User: The target is an N-acetyltransferase from Staphylococcus: MPLTVQAGRNKFYIGEDETSPQAEITYTFVEEDTIDVTHTFVDPSLRGSGVAKQLFNAVIEKAQNEQLQIIPSCSYVRVQFERDASLQHLLKSSL

The starting nanobody, numbered sequentially along its chain, is: QVQLQESGGGLVQAGGSLRLSCAASGYTDSIWATGWYRQAPGKEREFVAAIFSSGNPQYADSVKGRFTISRDNAKNTVYLQMNSLKPEDTAVYYCAALTFGPGKVRSYWGQGTQVTVSS

Computed backbone of the complex, before any changes:
């Protein structure tokens, strides 16, 4: 059953309870214009549903709309940046 | 904490090849990406190629099909094989490495190596 990505405190999540979500991607501001994306969790029941990508896309949209740069501390997020060169301008220290 | 040393630059005729090396020393386990930038006189520095710790490469459109980036983990060295060189490839080539940890990103740069392509 498809679920809606929701904005929470320093996160995007799926589920009825922000504090115990079925899936989430979390971040912290380390500078006014920079977020550190620290964790991605998807409950096994949602595995294969594309939820992690939906959460990642929400973070990317936030960064673009608010002119933020990203530190990819989460390994899932690093993989996404490795796979899509068009996102490189969002990295905190572009190569 | 990370030091980068480029080598392999020089003078080559158009159509020729060179291989650049970037040897990393110091705290190299934290490197996520290593890449190459270049700067010609009077121009802005531009991205050339990068390789991630995963082994995935990325290339600027201007070098795709001609340049290949690779890594030898045992030697902590990244290579840029440059084929079919053109006079427009003339520049100082800089190696750069990107490291990160929780809440922190750092970049490190080599001193550069000159590549000159004569017509």
């Amino acid at each position: 059953m498809p679920l809606t990505v929701q904005a929470g405190r320093n996160k995007f999540y799926i589920g009825e309870d922000e504090t115990s979500p079925q899936a989430e991607i979390t971040y912290t501001f380390v500078e006014e214009d920079t977020i550190d994306v620290t964790h991605t969790f998807v409950d096994p029941s949602l595995r294969g549903s594309g939820v992690a990508k939906q959460l990642f896309n929400a973070v990317i949209e936030k960064a673009q709309n608010e002119q933020l740069q990203i530190i990819p501390s989460c390994s899932y997020v690093r993989v996404q940046f490795e796979r899509d060169a068009s996102l490189q301008h969002l990295l905190k220290s572009s190569l | 904490q990370v030091q980068l040393q480029e080598s392999g630059g020089g003078l080559v005729q158009a159509g020729g090849s060179l291989r650049l090396s970037c040897a990393a020393s110091g705290y190299t386990d934290s490197i996520w990406a290593t890449g190459w930038y270049r700067q010609a006189p009077g121009k802005e520095r531009e991205f050339v190629a990068a390789i991630f710790s995963s082994g995935n490469p990325q290339y600027a459109d201007s070098v795709k099909g001609r340049f290949t980036i690779s890594r030898d983990n045992a030697k902590n060295t990244v290579y840029l094989q440059m084929n079919s060189l053109k006079p427009e490839d003339t520049a100082v080539y800089y190696c750069a490495a990107l490291t990160f940890g929780p809440g922190k990103v750092r970049s490190y740069w080599g001193q550069g190596t000159q590549v000159t392509v004569s017509s």

All structures and outcomes here are computed predictions, not measurements.

Characterise the effect of the nanobody swap p.Phe100Tyr on binding to the target.

Reply: Neutral: predicted binding is essentially unaltered. In CDR3, Phe100 rests against the target's Pro72 and Arg78. Tyrosine stays against Arg78 and adds a hydrogen bond to it, but loses Pro72, so gain and loss may cancel. The starting sequence remains the working design.

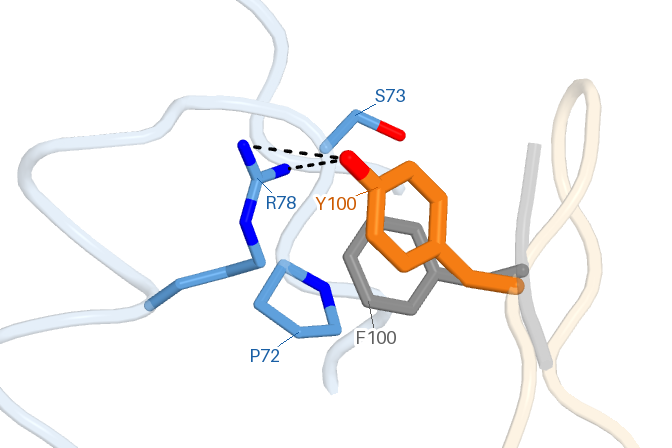
The p.Phe100Tyr swap, with the old side chain in gray, the new one in orange and target residues Pro72, Ser73 and Arg78 in blue. Dashes in these pictures mark polar contacts in a single prediction; the text counts only contacts that most of the models share.

User: Comment on whether p.Trp32Phe favours or disfavours binding.

Reply: It is predicted to disfavour binding. Trp32, in CDR1, lies against the target's Pro72, Arg78, Phe81, Glu82 and Leu91, and hydrogen-bonds to Glu82. With phenylalanine, the nanobody cannot be placed reliably. The smaller ring probably covers less of this patch, and it has no NH to donate a hydrogen bond. Trp32 stays.

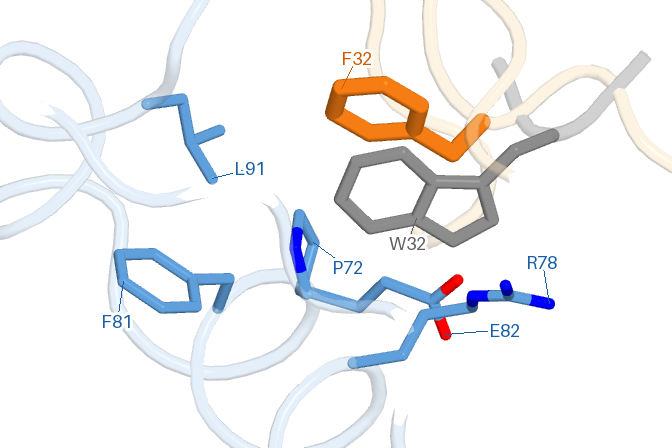
The p.Trp32Phe swap among target residues Pro72, Arg78, Phe81, Glu82 and Leu91.

User: Assess whether p.Gln58Asn damages binding.

Reply: It doesn't; modelled binding is stable. Gln58, in CDR2, hydrogen-bonds to the backbone of target residues Phe81 and Glu82 and touches Ala85. The shorter asparagine keeps all but the Phe81 bond. Elsewhere, the target's Leu95 loses its backbone hydrogen bond with the binder's Tyr37 but gains contact with the binder's Trp109. With no net benefit, the working design keeps glutamine.

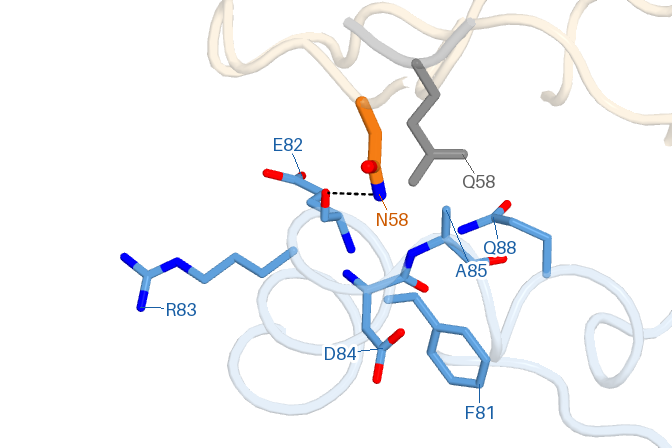
The p.Gln58Asn swap beside target residues Phe81, Glu82, Ala85 and Gln88.

User: p.Phe100Arg: keep or toss, binding-wise?

Reply: Toss; predicted binding worsens, and no dependable arrangement of the complex emerges. Phenylalanine offers a nonpolar face to the target's Pro72 and Arg78. Arginine would bring a positive charge close to that of Arg78, so repulsion is a plausible cause.

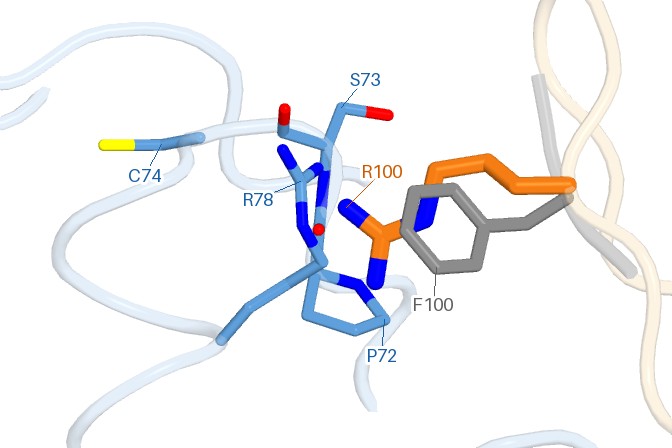
The p.Phe100Arg variant laid onto the working design's pose, with target residues Pro72, Ser73, Cys74 and Arg78.

User: What is the effect of p.Gly101Asn on binding?

Reply: Neutral: computed binding is about the same. Neither glycine nor asparagine at this CDR3 position holds a steady contact with the target, so the added amide seems to have no partner. Gly101 stays.

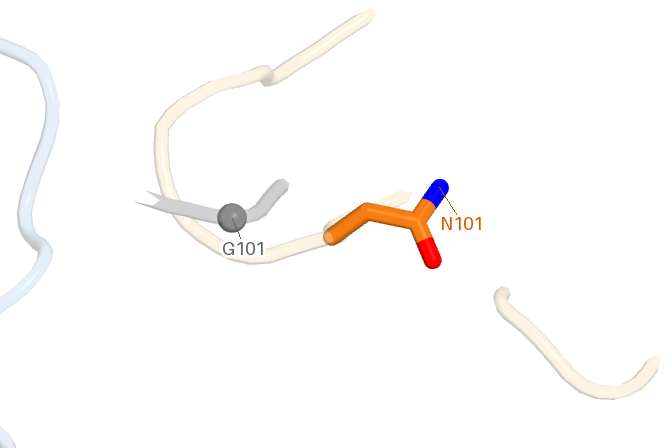
The p.Gly101Asn swap, with no target residue close enough to be drawn.

User: Does p.Ala33Trp favour or disfavour binding?

Reply: It disfavours binding in the prediction. Ala33, in CDR1, only grazes the target's Leu95, and with tryptophan the nanobody's placement becomes uncertain. The bulky double ring may crowd the interface or disturb the binder's neighbouring Trp32. The swap is dropped.

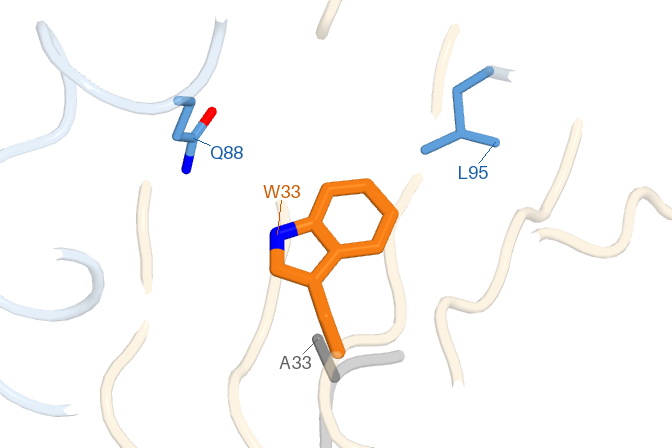
The p.Ala33Trp swap near target residues Gln88 and Leu95.

User: Does p.Phe52Tyr damage binding?

Reply: No; binding is expected to hold steady. Either ring at this CDR2 position leans on the target's Glu82, and tyrosine adds a hydrogen bond to the target's Gln88. Meanwhile, target Leu95 gains contact with the binder's Trp109 but loses contact with the binder's Leu98 and its hydrogen bond with Tyr37. These changes may offset one another, and Phe52 is retained.

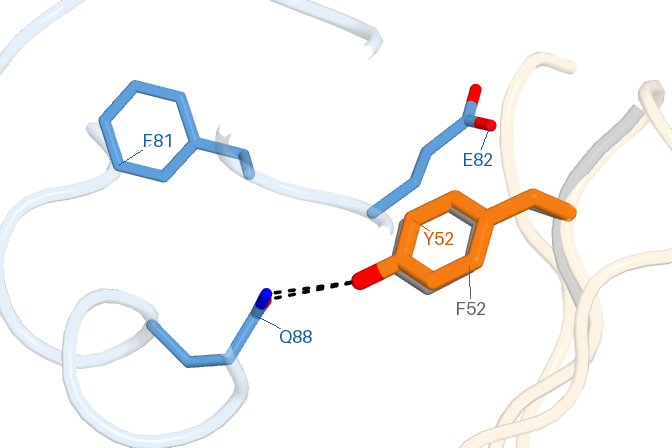
The p.Phe52Tyr swap with target residues Phe81, Glu82 and Gln88.

User: Keep or toss p.Ala33Phe?

Reply: Either; predicted binding is unaffected. Alanine's faint contact with the target's Leu95 gives way to a faint one with its Gln88, and the binder's Tyr37 loses its hydrogen bond to Leu95. Position 33 apparently has room for a phenyl ring, though perhaps not for tryptophan, and gains nothing from it. The working design keeps alanine.

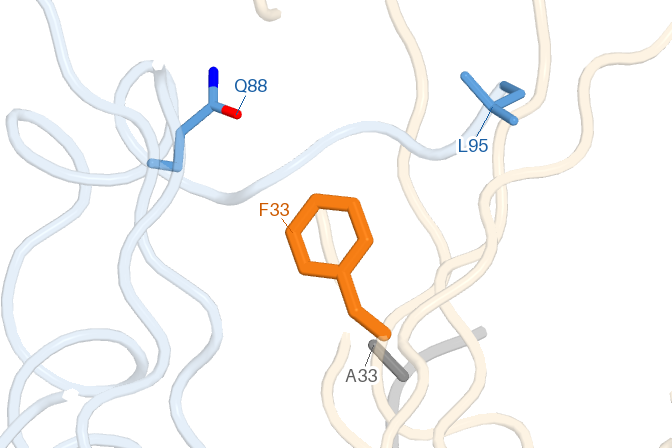
The p.Ala33Phe swap near target residues Gln88 and Leu95.

User: Characterise the effect of p.Leu98His.

Reply: Unfavourable: modelled binding suffers. Leu98, in CDR3, nestles against the target's Ser93 and Leu95, at the end of the target chain. The histidine design has no trustworthy pose, but a flat, polar ring is probably a poorer partner for Leu95 than another leucine is. The swap is not carried forward.

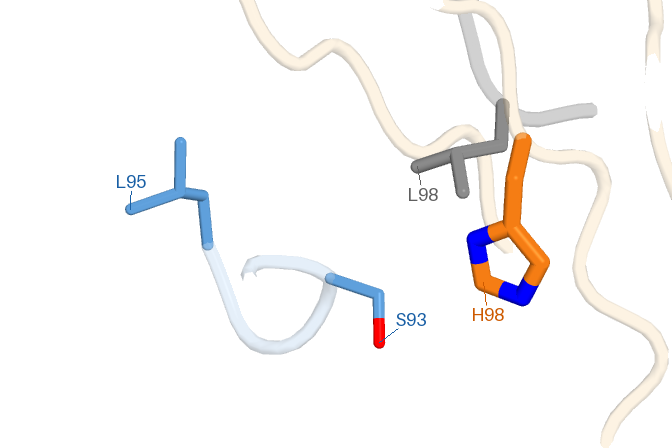
The p.Leu98His swap beside target residues Ser93 and Leu95.

User: Comment on whether p.Leu98Tyr favours or disfavours binding.

Reply: It is predicted to disfavour binding. Where leucine meets the target's Ser93 and Leu95, tyrosine leaves the complex too uncertain for contacts to be read. Its long, rigid side chain may not fit a space that suits a branched aliphatic one, and it is set aside.

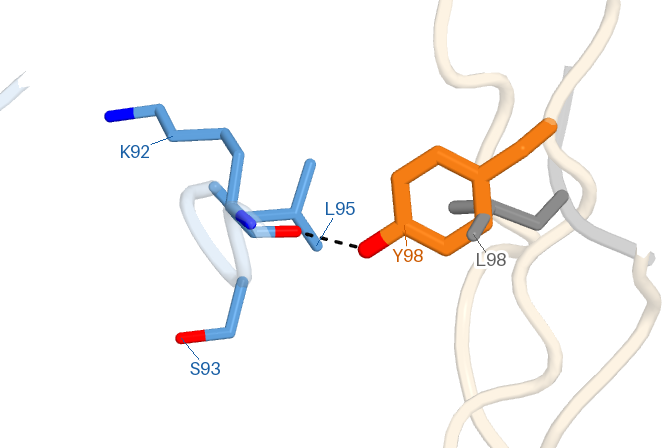
The p.Leu98Tyr swap beside target residues Lys92, Ser93 and Leu95.

User: Assess whether p.Leu98Ser damages binding.

Reply: It does; computed binding suffers, again without a reliable pose. Serine is probably too short and polar to replace leucine against the target's Ser93 and Leu95. Since a small residue fares poorly as well as the rings, both shape and nonpolar character seem to matter. Leu98 stays.

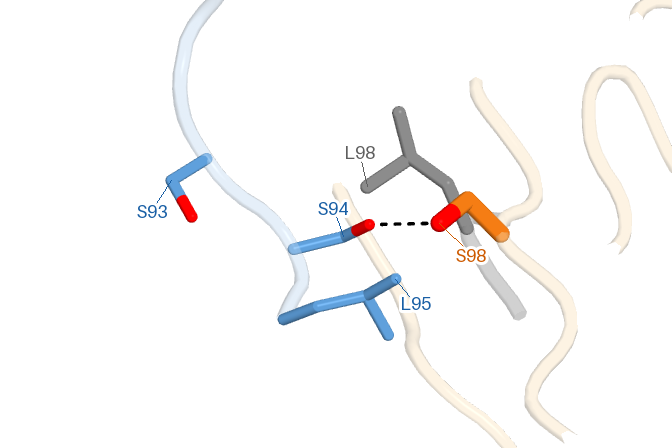
The p.Leu98Ser swap beside target residues Ser93, Ser94 and Leu95.

User: p.Lys104Gln: keep or toss, binding-wise?

Reply: Either; predicted binding hardly moves. Lysine and glutamine at this CDR3 position both just brush the target's Ile71. Removing the positive charge brings no evident benefit, even with a new contact between the binder's Trp109 and the target's Leu95. The working design is unchanged.

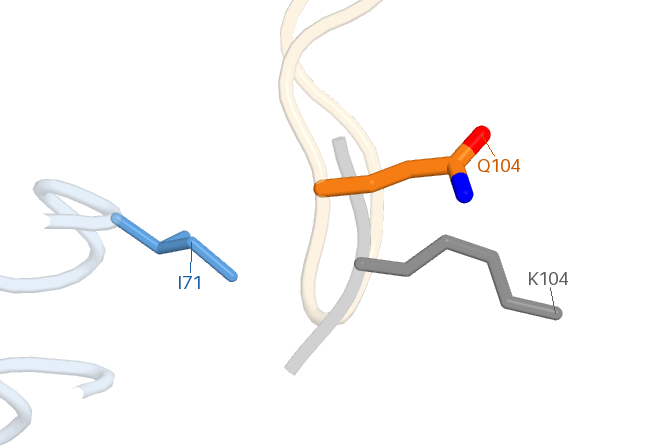
The p.Lys104Gln swap next to target residue Ile71.

User: How would you characterise p.Val105Leu?

Reply: Favourable: predicted binding improves. Val105, in CDR3, touches the target's Ile71 and Ser93. Leucine keeps Ile71, reaches the target's Leu91 and meets Ser93 through a backbone hydrogen bond instead. The extra carbon probably helps it span the nonpolar surface formed by Ile71 and Leu91. The working design now carries Leu105.

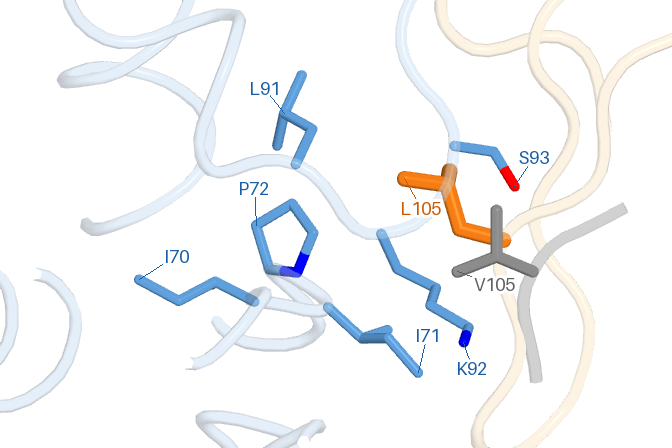
The p.Val105Leu swap among target residues Ile71, Pro72, Leu91, Lys92 and Ser93.

User: On that background, does p.Trp32Tyr favour or disfavour binding?

Reply: It strongly disfavours binding in the prediction, and the nanobody finds no convincing position. Tyrosine can donate a hydrogen bond, but probably not from where tryptophan reaches the target's Glu82, and its ring offers less surface to the target's Pro72, Arg78, Phe81 and Leu91. Together with the phenylalanine design, this suggests that the indole's size and shape matter. Trp32 stays.

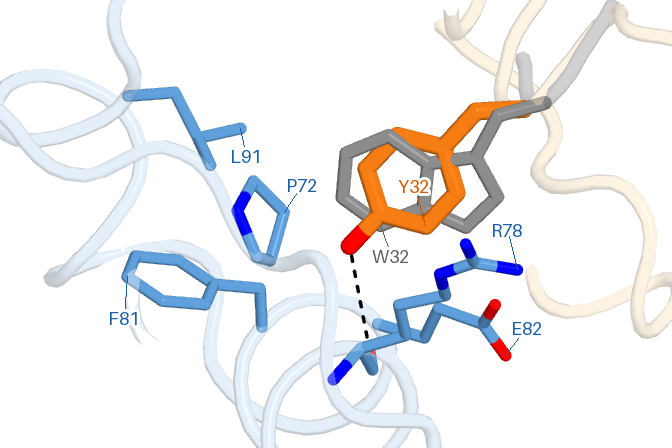
The p.Trp32Tyr swap among target residues Pro72, Arg78, Phe81, Glu82 and Leu91.

User: Does p.Phe100Val damage binding?

Reply: It doesn't; modelled binding improves. Valine touches the target's Pro72 and Arg78 as phenylalanine does, and the differences lie elsewhere. The backbone of the binder's Gly103 gains a hydrogen bond to target Asp36. The binder's Leu105 adds contacts with target Pro72 and Lys92 while losing its bond to Ser93, and the binder's Gln58 gives up its bond to target Phe81 and its close contact with Ala85.

A compact nonpolar residue may let CDR3 settle more snugly against the target. Val100 joins Leu105 in the working design.

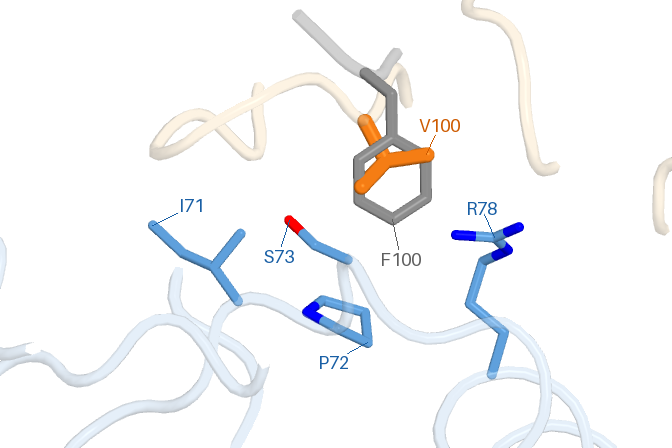
The p.Phe100Val swap with target residues Ile71, Pro72, Ser73 and Arg78.

User: Keep or toss p.Lys104Tyr?

Reply: Keep; binding is predicted to improve. Tyrosine, like lysine, only skims the target's Ile71, so the contacts don't explain the gain. Loss of charge alone seems an unlikely reason, since glutamine makes no difference in the starting background. The working design takes on Tyr104.

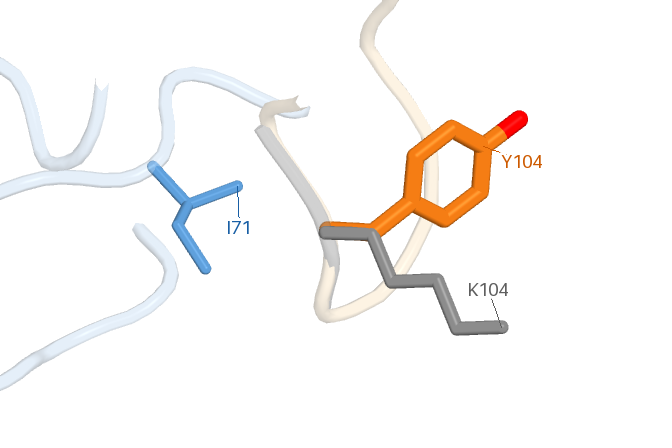
The p.Lys104Tyr swap next to target residue Ile71.

User: Characterise the effect of p.Ser53Asp.

Reply: Neutral: computed binding is much the same. Ser53, in CDR2, has no lasting contact with the target, while aspartate puts a negative charge near the target's Glu82. Like charges repel, but this side chain may be exposed enough for water to soften the effect. Serine is retained.

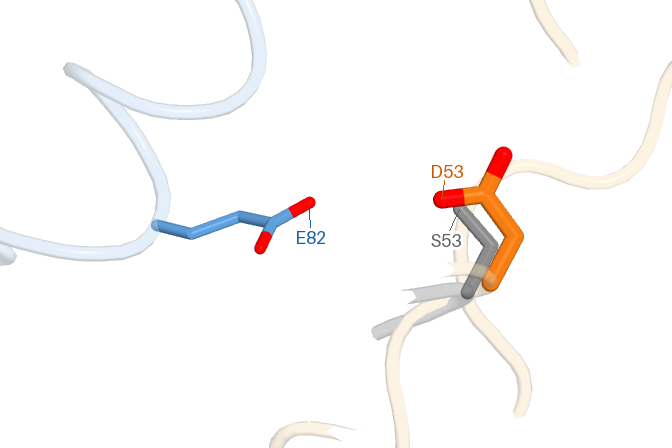
The p.Ser53Asp swap near target residue Glu82.

User: Comment on whether p.Phe52Glu favours or disfavours binding.

Reply: It disfavours predicted binding by a wide margin, leaving no credible pose. Phe52 lies directly against the target's Glu82. Glutamate removes the ring, which the tolerated tyrosine preserves, and would press one carboxylate against another. Lost packing and repulsion may both contribute. Phe52 stays.

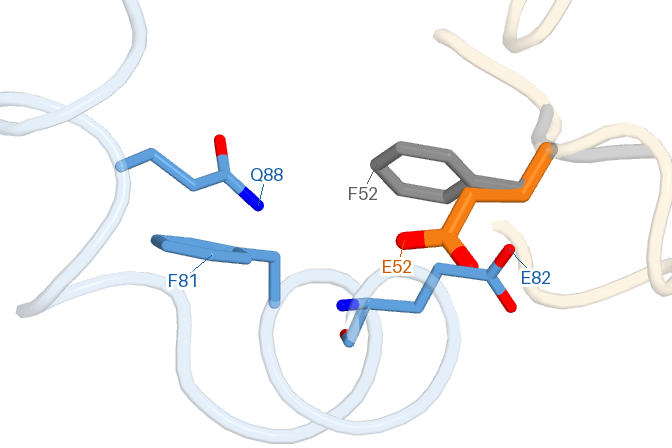
The p.Phe52Glu variant laid onto the working design's pose, with target residues Phe81, Glu82 and Gln88.

User: Assess whether p.Gln58Asn damages binding in the current working design.

Reply: It doesn't; predicted binding is stable here too. In this background Gln58 makes only glancing contact with the target's Glu82, Ala85 and Gln88, and asparagine makes none consistently. There seems to be little to lose by shortening it, and the working design stays as it is.

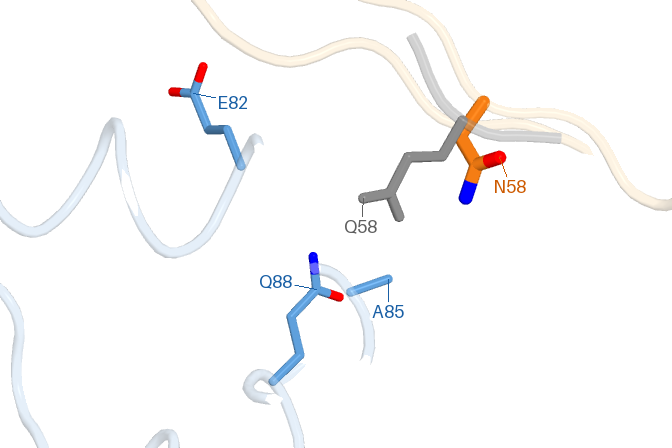
The p.Gln58Asn swap near target residues Glu82, Ala85 and Gln88.

User: Which design comes out best overall?

Reply: The one carrying p.Phe100Val/p.Lys104Tyr/p.Val105Leu, all in CDR3. It is predicted to bind far better than the start, with a confidently modelled interface.

Its sequence is: QVQLQESGGGLVQAGGSLRLSCAASGYTDSIWATGWYRQAPGKEREFVAAIFSSGNPQYADSVKGRFTISRDNAKNTVYLQMNSLKPEDTAVYYCAALTVGPGYLRSYWGQGTQVTVSS

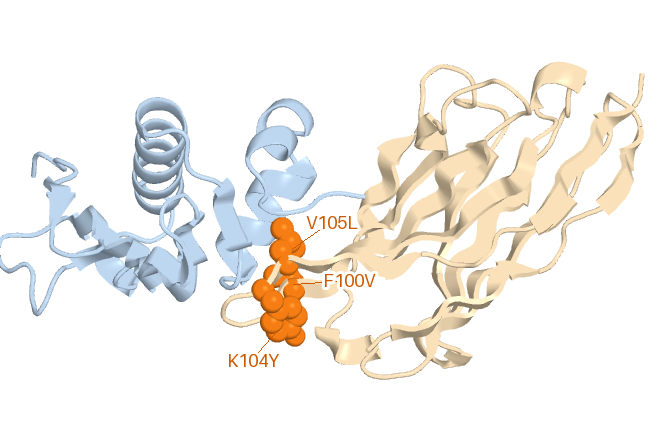
The whole final complex, with the target in pale blue, the binder in pale orange and the side chains of p.Phe100Val/p.Lys104Tyr/p.Val105Leu as orange spheres.

User: What does this target want from a binder?

Reply: The predictions favour tryptophan at binder position 32, covering the target's Pro72, Leu91 and the helical face formed by Arg78, Phe81 and Glu82. They also favour uncharged partners around Glu82: an aromatic ring at binder position 52, either phenylalanine or tyrosine, and hydrogen bonds from the binder's Trp32, Ser54 and Asn56.

In CDR3 they favour aliphatic side chains sized to each site: leucine at 98 against target Ser93, Ser94 and Leu95, valine at 100 against target Pro72 and Arg78, and leucine at 105 across target Ile71, Pro72 and Leu91 to Ser93. Tyrosine is preferred at 104, for no clear structural reason. The backbones of the binder's Gly101 and Gly103 hydrogen-bond to target Ser73 and Asp36 respectively, while framework Tyr37 rests on target Leu95 and bonds to its backbone.

The predictions argue against smaller rings at binder position 32, tryptophan at 33, glutamate at 52, arginine at 100, and histidine, tyrosine or serine at 98. Matching charges look most costly where the side chain lies directly against the charged target residue, and an added hydrogen bond, as with tyrosine at 52 or 100, need not improve predicted binding when other contacts are lost.